Student: The surface this antibody Fv covers includes an N-terminal strand of the target, the helices around it and several loops. The target is a GNAT family acetyltransferase from Clostridium botulinum.

Target sequence: MTLAETIEFDYINTETKKLFNDFDCGHEGINNFLFQKAEEFDKLGFGVTHLAIDTNKNKIVGFYTLRNSSLLYNLNSNNTIQNFGIRGMPSVEIYMFAVDVHYHSVKYNNKYNTSDFLMLNVISNMDYVTEYSASKFLILNSVEKAINFYIRNKFLPFDKNFMKYINDDKSINIDIPHPMYRKLI

Starting design: VH: QVQLQESGPGLVKPSETLSLTCTVSGGIFFFDRLSWIRQPPGKGLEWIGYIKHLGVTIYNPSLKSRVTISVDTAKNQFSLNLNSVTAADTAVYYCARGSPPPGSTKTLKWAMDVWGQGTPVTVSS VL: DIVMTQSPLSLPVTPGEPASMSCRSSQSVLKLLGRTFLDWYLQKPGQSPQLLIYLVSNRASGVSDRFSGSGSGTNFTLKISRVEAEDVGVYYCMQRDLTTITFGPGTKVDIK

Structure prediction before any mutation:
Amino acid sequence: MTLAETIEFDYINTETKKLFNDFDCGHEGINNFLFQKAEEFDKLGFGVTHLAIDTNKNKIVGFYTLRNSSLLYNLNSNNTIQNFGIRGMPSVEIYMFAVDVHYHSVKYNNKYNTSDFLMLNVISNMDYVTEYSASKFLILNSVEKAINFYIRNKFLPFDKNFMKYINDDKSINIDIPHPMYRKLI
Amino acid sequence: QVQLQESGPGLVKPSETLSLTCTVSGGIFFFDRLSWIRQPPGKGLEWIGYIKHLGVTIYNPSLKSRVTISVDTAKNQFSLNLNSVTAADTAVYYCARGSPPPGSTKTLKWAMDVWGQGTPVTVSS
Amino acid sequence: DIVMTQSPLSLPVTPGEPASMSCRSSQSVLKLLGRTFLDWYLQKPGQSPQLLIYLVSNRASGVSDRFSGSGSGTNFTLKISRVEAEDVGVYYCMQRDLTTITFGPGTKVDIK
Repeated sequence: MTLAETIEFDYINTETKKLFNDFDCGHEGINNFLFQKAEEFDKLGFGVTHLAIDTNKNKIVGFYTLRNSSLLYNLNSNNTIQNFGIRGMPSVEIYMFAVDVHYHSVKYNNKYNTSDFLMLNVISNMDYVTEYSASKFLILNSVEKAINFYIRNKFLPFDKNFMKYINDDKSINIDIPHPMYRKLI
Repeated sequence: QVQLQESGPGLVKPSETLSLTCTVSGGIFFFDRLSWIRQPPGKGLEWIGYIKHLGVTIYNPSLKSRVTISVDTAKNQFSLNLNSVTAADTAVYYCARGSPPPGSTKTLKWAMDVWGQGTPVTVSS
Repeated sequence: DIVMTQSPLSLPVTPGEPASMSCRSSQSVLKLLGRTFLDWYLQKPGQSPQLLIYLVSNRASGVSDRFSGSGSGTNFTLKISRVEAEDVGVYYCMQRDLTTITFGPGTKVDIK
């Protein structure tokens, strides 16, 4: 069976937590977020974690955590919207995004790597979000080695008009964060 | 309200290809699972296969060598091709959709909750 | 391959009384992450099948609480607490594993 035939999505619950022990994305801070923090993060309303599961191997393929956010943007340099200055642009943040090391080279199908498929799952969720609430940007802080992955998934680095303050996850601070965005509209 | 409607020829000659199309009012979404099921006269239901996100297909092993299911999201349609038909392929053919609840991506909970009306197909000389 | 069987194949019923039917599989129905992948469908005369129960015991939207499902492993039961005339039709159980979907042969429910 291929991964495409067996991959399924779920949230954190009593059954899916049983799979956490075997997960390793290659980054200890991100692993520890899943093991120690993600359930409470979800319960407190700080972010919703989505689990991708290989139902044939009973193993977490990857996960991502989404939350609402606001991207500060300097409208003065663009000026088609009159002098409002710096504004919060409604956004969704990918707070965490990780694929287990055993799936880094695994293809979902003949067209997509596993990580690209998980990103398409994020994008497809945004179709629901944008239907019910204004969401102009999808935003994240990338580690350096993941920048090319996000670029091929149509993310761009912040330019001079993008002013999101550093809200780095202190548990994952071994790299300088690289803020990136993708237009949803 | 999502509605499914099958269309295609009601009569197909032996050895030819049966081609059916299902139109999904309200659109086809990434998390949908789109199935074809058939029911021979006086018999029970037989699952043919389904297609899901990114064109992934899963087919009934007894039919796999003859079946192709495809989707055209721009037209809100998915299709069935069954090659080399015989009289044994005479049946009512249904399309069906399984979707997670709105606002959920829990694909483990899907079931076929919306069905088309069915279209009778006869394989005869 | 999983073989699904249902009993009885024909179930005459009296309105107002309870009814019960069984579904059996030749091997355990797939269970993943606490969920058993066994569904029930009703096909009323002249109509398409409609989803009745999913994942053993969950009623589909709009389905009367007169219907309940239970079971595990290879044995599953559908119950109607009080039969009504509109319950006439063929009831199919269906298993879904990682590679196939298999329907049972159906239980035909009819008024005596």

Tutor: The structures and binding effects all come from computation, with nothing measured experimentally. Numbering is sequential along each chain, without an antibody scheme. Binder residues carry VH or VL, and unprefixed residues are the target's. Each candidate is built on, and compared with, the best design so far, called the reference.

Student: Does VH Lys106Ala, in CDR-H3, reduce affinity for the target?

Tutor: No, it raises predicted affinity, and this becomes the reference. Alanine rests against Tyr11 as lysine does, so that contact seems not to need a long, charged side chain. The neighbouring VH Thr105 gains a hydrogen bond from its backbone to Tyr11, though VL Leu98 loses Thr55 and Asn56. Perhaps the smaller residue lets the loop settle better.

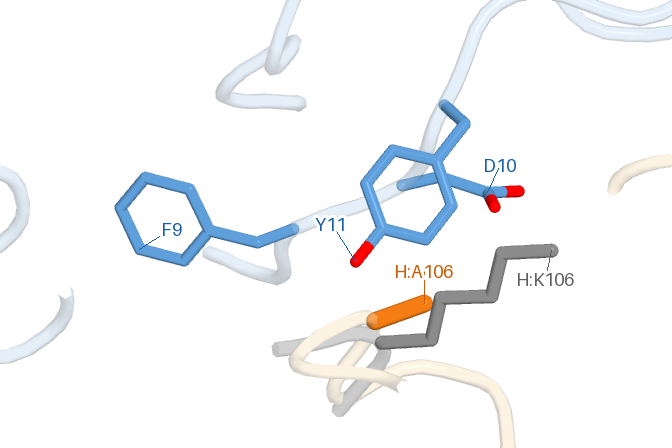
VH Lys106Ala beside Phe9, Asp10 and Tyr11, with the old side chain gray, the new one orange and target residues blue. Dashes in these pictures mark polar contacts in a single prediction; some don't hold up in repeat predictions, and the text doesn't count them.

Student: Weaker or stronger: the binder with VH Leu108Asp?

Tutor: Far weaker, by prediction, so the reference stays. This CDR-H3 leucine lies against Glu8 and Asp10 and shares a backbone hydrogen bond with Phe9. Aspartate keeps no lasting contact, probably because the two acidic neighbours repel it.

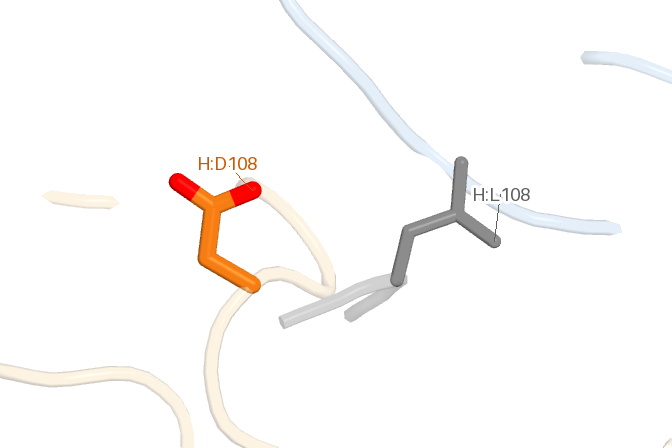
VH Leu108Asp, with the old binder laid onto the new pose.

Student: Would a candidate with VH Leu108Val/VL Arg35Lys lose grip?

Tutor: No, its modelled grip stays about the same, and neither change is kept. Valine preserves the leucine's contacts, and lysine in CDR-L1 takes over arginine's salt bridge to Asp10. Each retains the chemical character of the residue it replaces.

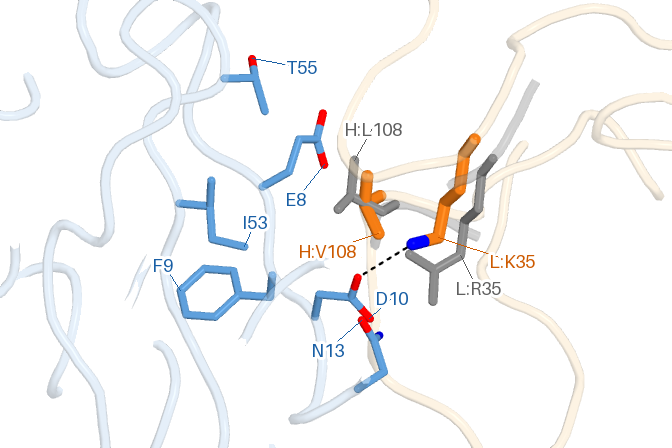
VH Leu108Val/VL Arg35Lys with Glu8, Phe9, Asp10 and nearby target residues.

Student: What happens to binding with VL Leu32Ile?

Tutor: It is predicted to stay level, leaving the reference unchanged. Either isomer touches Thr55 from CDR-L1, suggesting that this contact is insensitive to where the side chain branches.

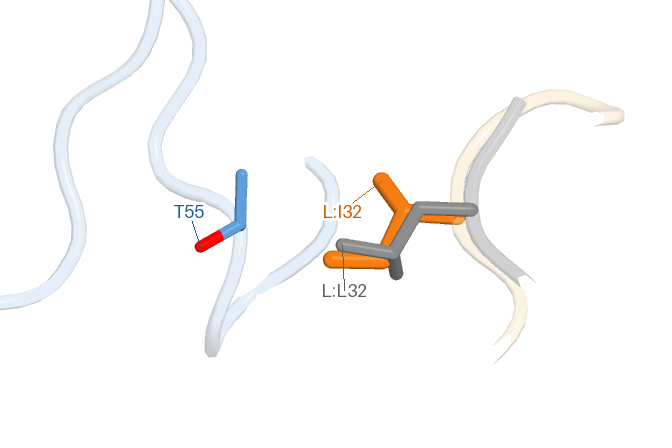
VL Leu32Ile next to Thr55.

Student: Does VH Arg33Ser/Thr107Val reduce affinity?

Tutor: Yes, predicted affinity falls sharply, and the pair is dropped. Serine in CDR-H1 loses arginine's salt bridge to Glu8. In CDR-H3, threonine hydrogen-bonds to Glu8 and the Phe9 backbone, whereas valine only grazes Phe9. Glu8 thus loses two partners at once, and the cost cannot be divided between them.

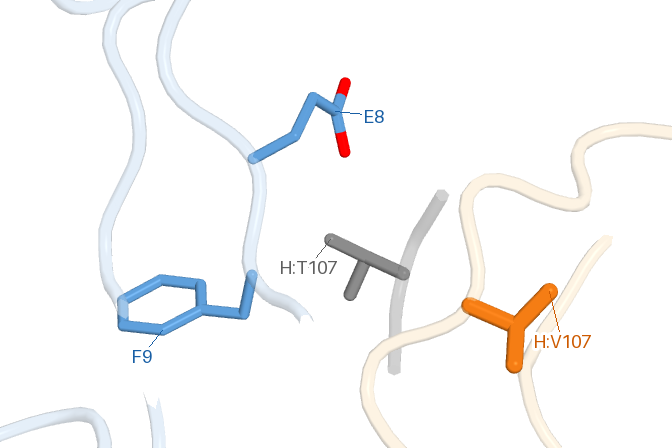
The VH Thr107Val change beside Glu8 and Phe9.

Student: Is the binder weaker or stronger with VH Lys52Asn/Thr57His, in CDR-H2?

Tutor: Much weaker in the prediction, so the reference holds. The lysine donates hydrogen bonds to the backbone of Ala4 and Glu5, while the threonine has no stable contact. Asparagine may be too short to replace lysine, but this candidate cannot be placed reliably on the target, and the histidine may also matter.

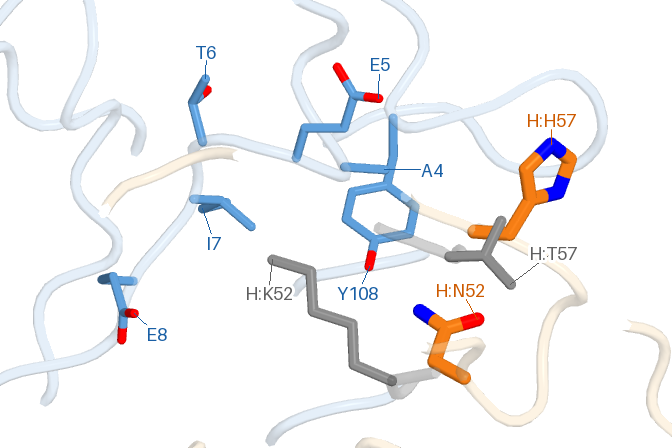
VH Lys52Asn/Thr57His with Ala4 through Glu8 and Tyr108.

Student: If the VH Ala106Lys/Thr107Val variant were made, would it lose grip?

Tutor: Yes, its grip is expected to loosen greatly, and it is set aside. The restored lysine still meets Tyr11, but valine loses threonine's bonds to Glu8 and Phe9. Valine has a methyl where threonine has a hydroxyl, which plausibly explains that loss, although this candidate also undoes the earlier gain from alanine.

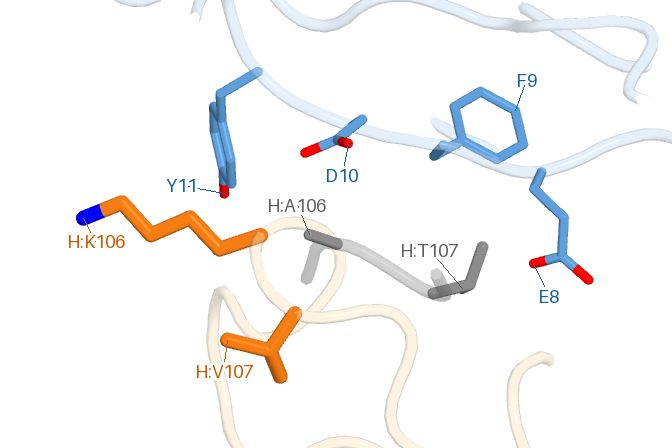
VH Ala106Lys/Thr107Val along Glu8, Phe9, Asp10 and Tyr11.

Student: What happens when the binder carries VH Phe31Leu/Thr107Val?

Tutor: Computed binding deteriorates badly, so neither is carried forward. The CDR-H1 phenylalanine lies along a helix, against Asn121, Ser124, Asn125 and Tyr128, while leucine merely brushes Phe9 and Asn121. Valine touches Phe9 without threonine's hydrogen bonds. Its presence in three poor candidates makes it suspect, though none tests it alone.

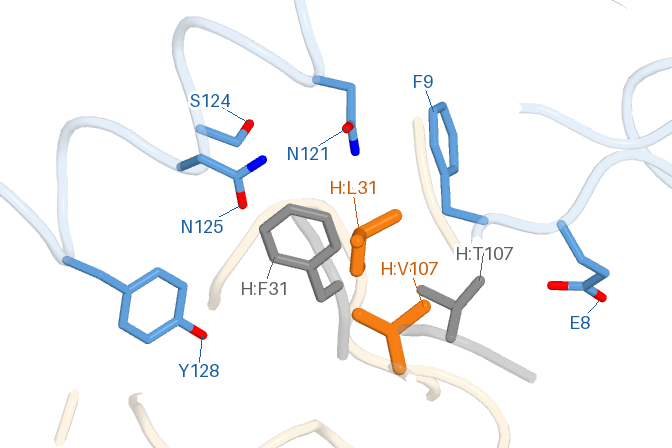
VH Phe31Leu/Thr107Val with Glu8, Phe9, Asn121, Ser124, Asn125 and Tyr128.

Student: Does VH Ile28Tyr/Lys109Asp reduce affinity?

Tutor: No, predicted affinity rises, and both changes enter the reference. Tyrosine in CDR-H1 reaches Asp127, where isoleucine has no lasting contact. Nearby, VH Phe31 gains Phe117 and Leu120 as VH Phe30 gives up some helix contacts. Neither lysine nor aspartate at VH 109 steadily touches the target, but the charge reversal could act indirectly, so the gain belongs to the pair.

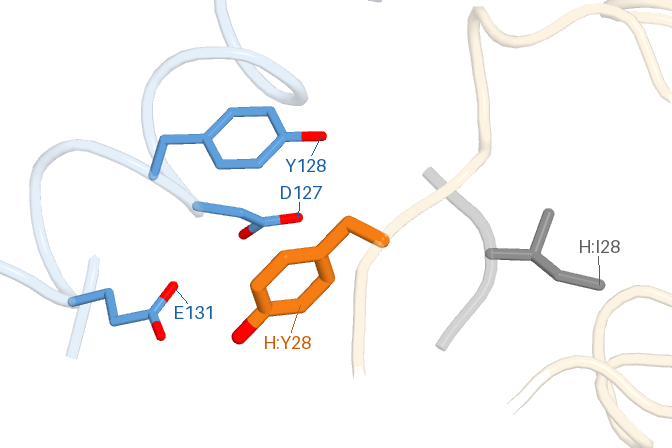
The VH Ile28Tyr change near Asp127, Tyr128 and Glu131.

Student: Weaker or stronger with VL Leu33Arg?

Tutor: Weaker, as modelled, so leucine stays. From CDR-L1 it nestles among Glu15, Thr16, Leu19 and Ile53. Arginine adds a salt bridge to Asp10 but lets go of Thr16 and Leu19. A new charge pair apparently does not repay the loss of fit on this partly hydrophobic patch.

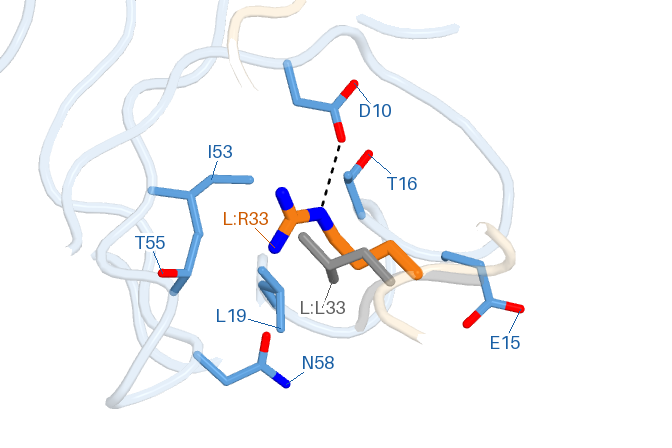
VL Leu33Arg among Asp10, Glu15, Thr16, Leu19 and Ile53.

Student: Would VH Thr105Val loosen the grip?

Tutor: No, the predicted grip is about the same, and the reference keeps threonine. Valine gives up the side-chain hydrogen bonds to Tyr11 and His50, retains the backbone bond to Tyr11 and the contact with Asn125, and adds Tyr128. The extra packing may offset the missing hydroxyl.

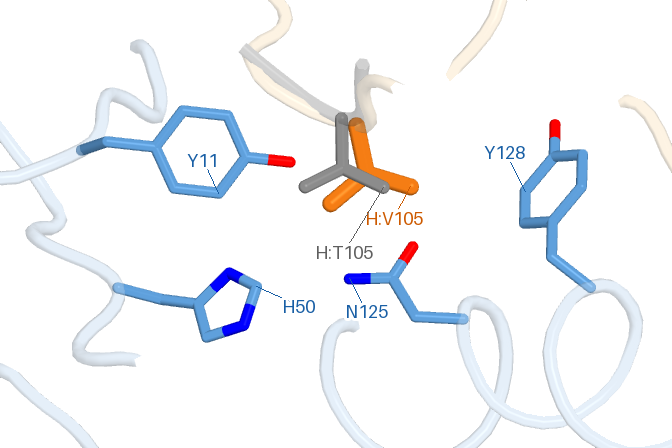
VH Thr105Val with Tyr11, His50, Asn125 and Tyr128.

Student: What happens to binding with VH Val56Thr/Ala111Arg?

Tutor: It is predicted to improve, making this the reference. Threonine in CDR-H2 sits against Ala4 and Glu5 just as valine does, and VH 111 in CDR-H3 has no stable contact before or after. VH Phe30 and VH Phe31 trade some partners on the helix, but the contacts do not clearly explain the gain.

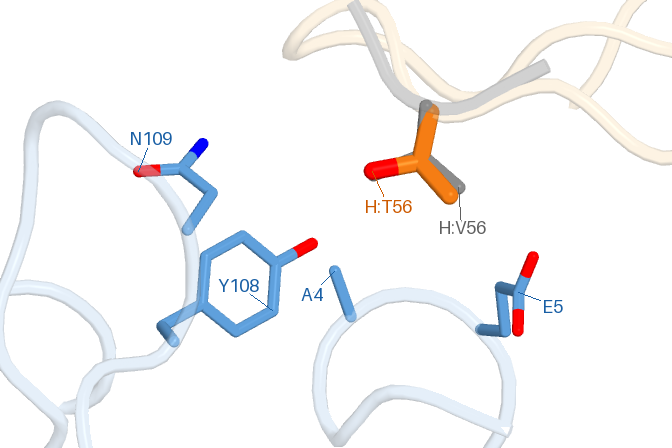
The VH Val56Thr change near Ala4, Glu5, Tyr108 and Asn109.

Student: Does VH Arg33Glu/VL Leu32Val reduce affinity?

Tutor: Yes, the predicted loss is large, and both are discarded. The old residues supply the Glu8 salt bridge and a Thr55 contact respectively, while no trustworthy bound arrangement emerges for the new ones. Repulsion between glutamate and Glu8 is a likely cause, though valine's share is unknown.

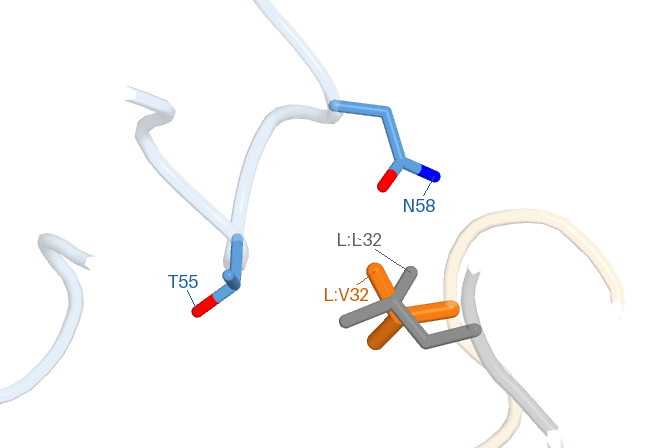
The VL Leu32Val change beside Thr55 and Asn58.

Student: Weaker or stronger: VH Leu108Val by itself?

Tutor: Neither, by prediction, so the reference stands. The side chain touches Asp10 instead of Glu8, and the backbone bond to Phe9 survives. VH Lys52 loses a salt bridge to Glu8 and a bond to the Ile7 backbone, with no evident net cost.

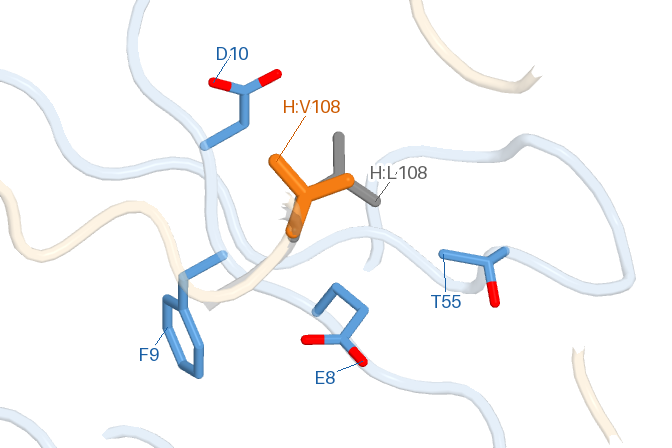
VH Leu108Val with Glu8, Phe9, Asp10 and Thr55.

Student: Would the VH Thr56Gly/Leu108Met candidate lose grip?

Tutor: No, its expected grip stays much the same, and it is not adopted. Glycine gives up threonine's packing against Ala4 and Glu5 and only skims the surface. Methionine keeps Glu8 and the Phe9 backbone bond while extending to Asp10, Ile53 and Thr55. The changes may cancel, or each may matter little.

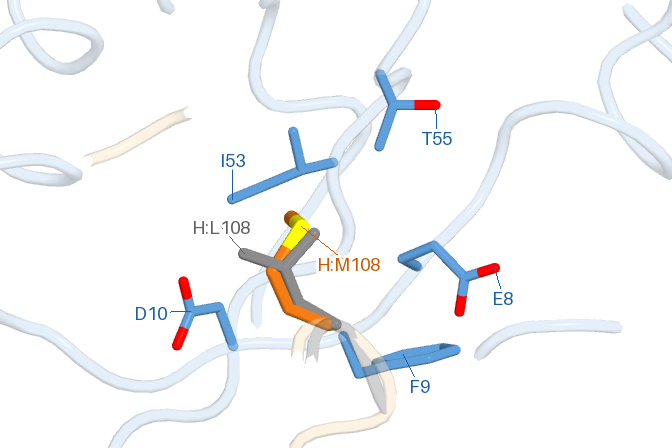
The VH Leu108Met change among Glu8, Phe9, Asp10, Ile53 and Thr55.

Student: What happens to binding with VH Leu54Asn/Thr107Gln?

Tutor: It is predicted to deteriorate severely, so the reference remains. The CDR-H2 leucine sits against the rings of Tyr108, Tyr112 and Phe117, which polar asparagine leaves for a hydrogen bond to the Ala4 backbone. Glutamine keeps the Phe9 backbone bonds but touches Glu8 without bonding to it. Either loss could contribute.

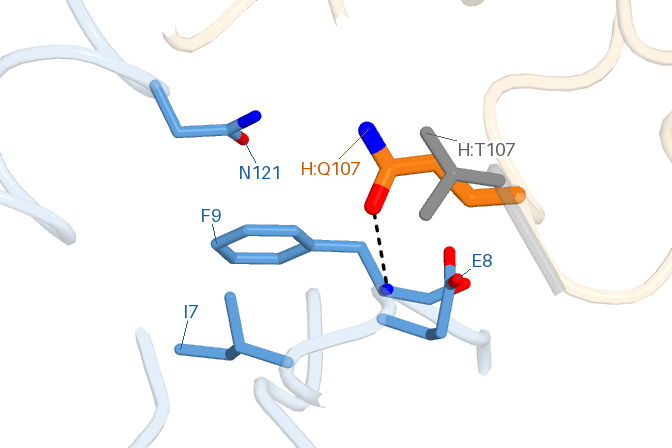
The VH Thr107Gln change near Ile7, Glu8, Phe9 and Asn121.

Student: Which design is best overall?

Tutor: The one carrying VH Ile28Tyr/Val56Thr/Lys106Ala/Lys109Asp/Ala111Arg, with VL unchanged. It is predicted to bind far better than the start, and its interface is modelled with confidence.

Final design: VH: QVQLQESGPGLVKPSETLSLTCTVSGGYFFFDRLSWIRQPPGKGLEWIGYIKHLGTTIYNPSLKSRVTISVDTAKNQFSLNLNSVTAADTAVYYCARGSPPPGSTATLDWRMDVWGQGTPVTVSS VL: DIVMTQSPLSLPVTPGEPASMSCRSSQSVLKLLGRTFLDWYLQKPGQSPQLLIYLVSNRASGVSDRFSGSGSGTNFTLKISRVEAEDVGVYYCMQRDLTTITFGPGTKVDIK

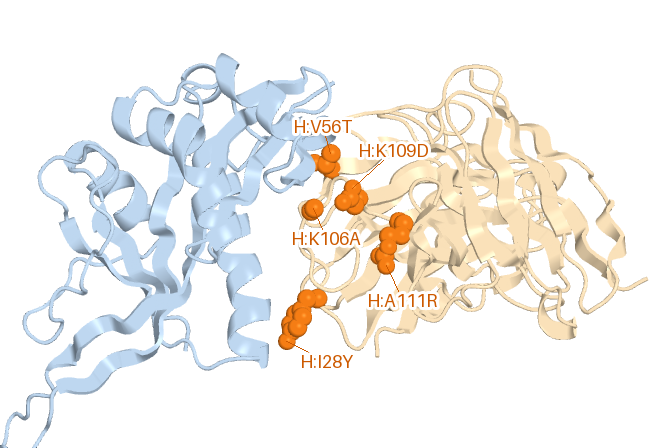
The whole final complex, with the target pale blue, the binder pale orange and side chains that differ from the start as orange spheres.

Student: So what does this target want from a binder?

Tutor: The predictions favor a CDR-H3 that pairs its backbone with Phe9, with threonine at VH 107 bonding to Glu8 and alanine rather than lysine at VH 106. VH 108 suits a nonpolar residue: leucine, valine or apparently methionine. Positive side chains meet the acidic strand, with VH Arg33 at Glu8 and arginine or lysine at VL 35 facing Asp10, while VH Lys52 bonds to the N-terminal backbone.

Around that polar centre, they favor hydrophobic packing: VH Phe30 and VH Phe31 on the helix, VH Leu54 in the aromatic cluster, and VL Leu33 by Leu19 and Ile53. VL 32 and VH 105 tolerate similarly sized replacements. The clearest things to avoid are aspartate at VH 108 and arginine at VL 33. On the less direct evidence of paired changes, the predictions also disfavor removing the positive charge at VH 33 or VH 52, replacing VH Thr107, shrinking VH Phe31 or making VH Leu54 polar.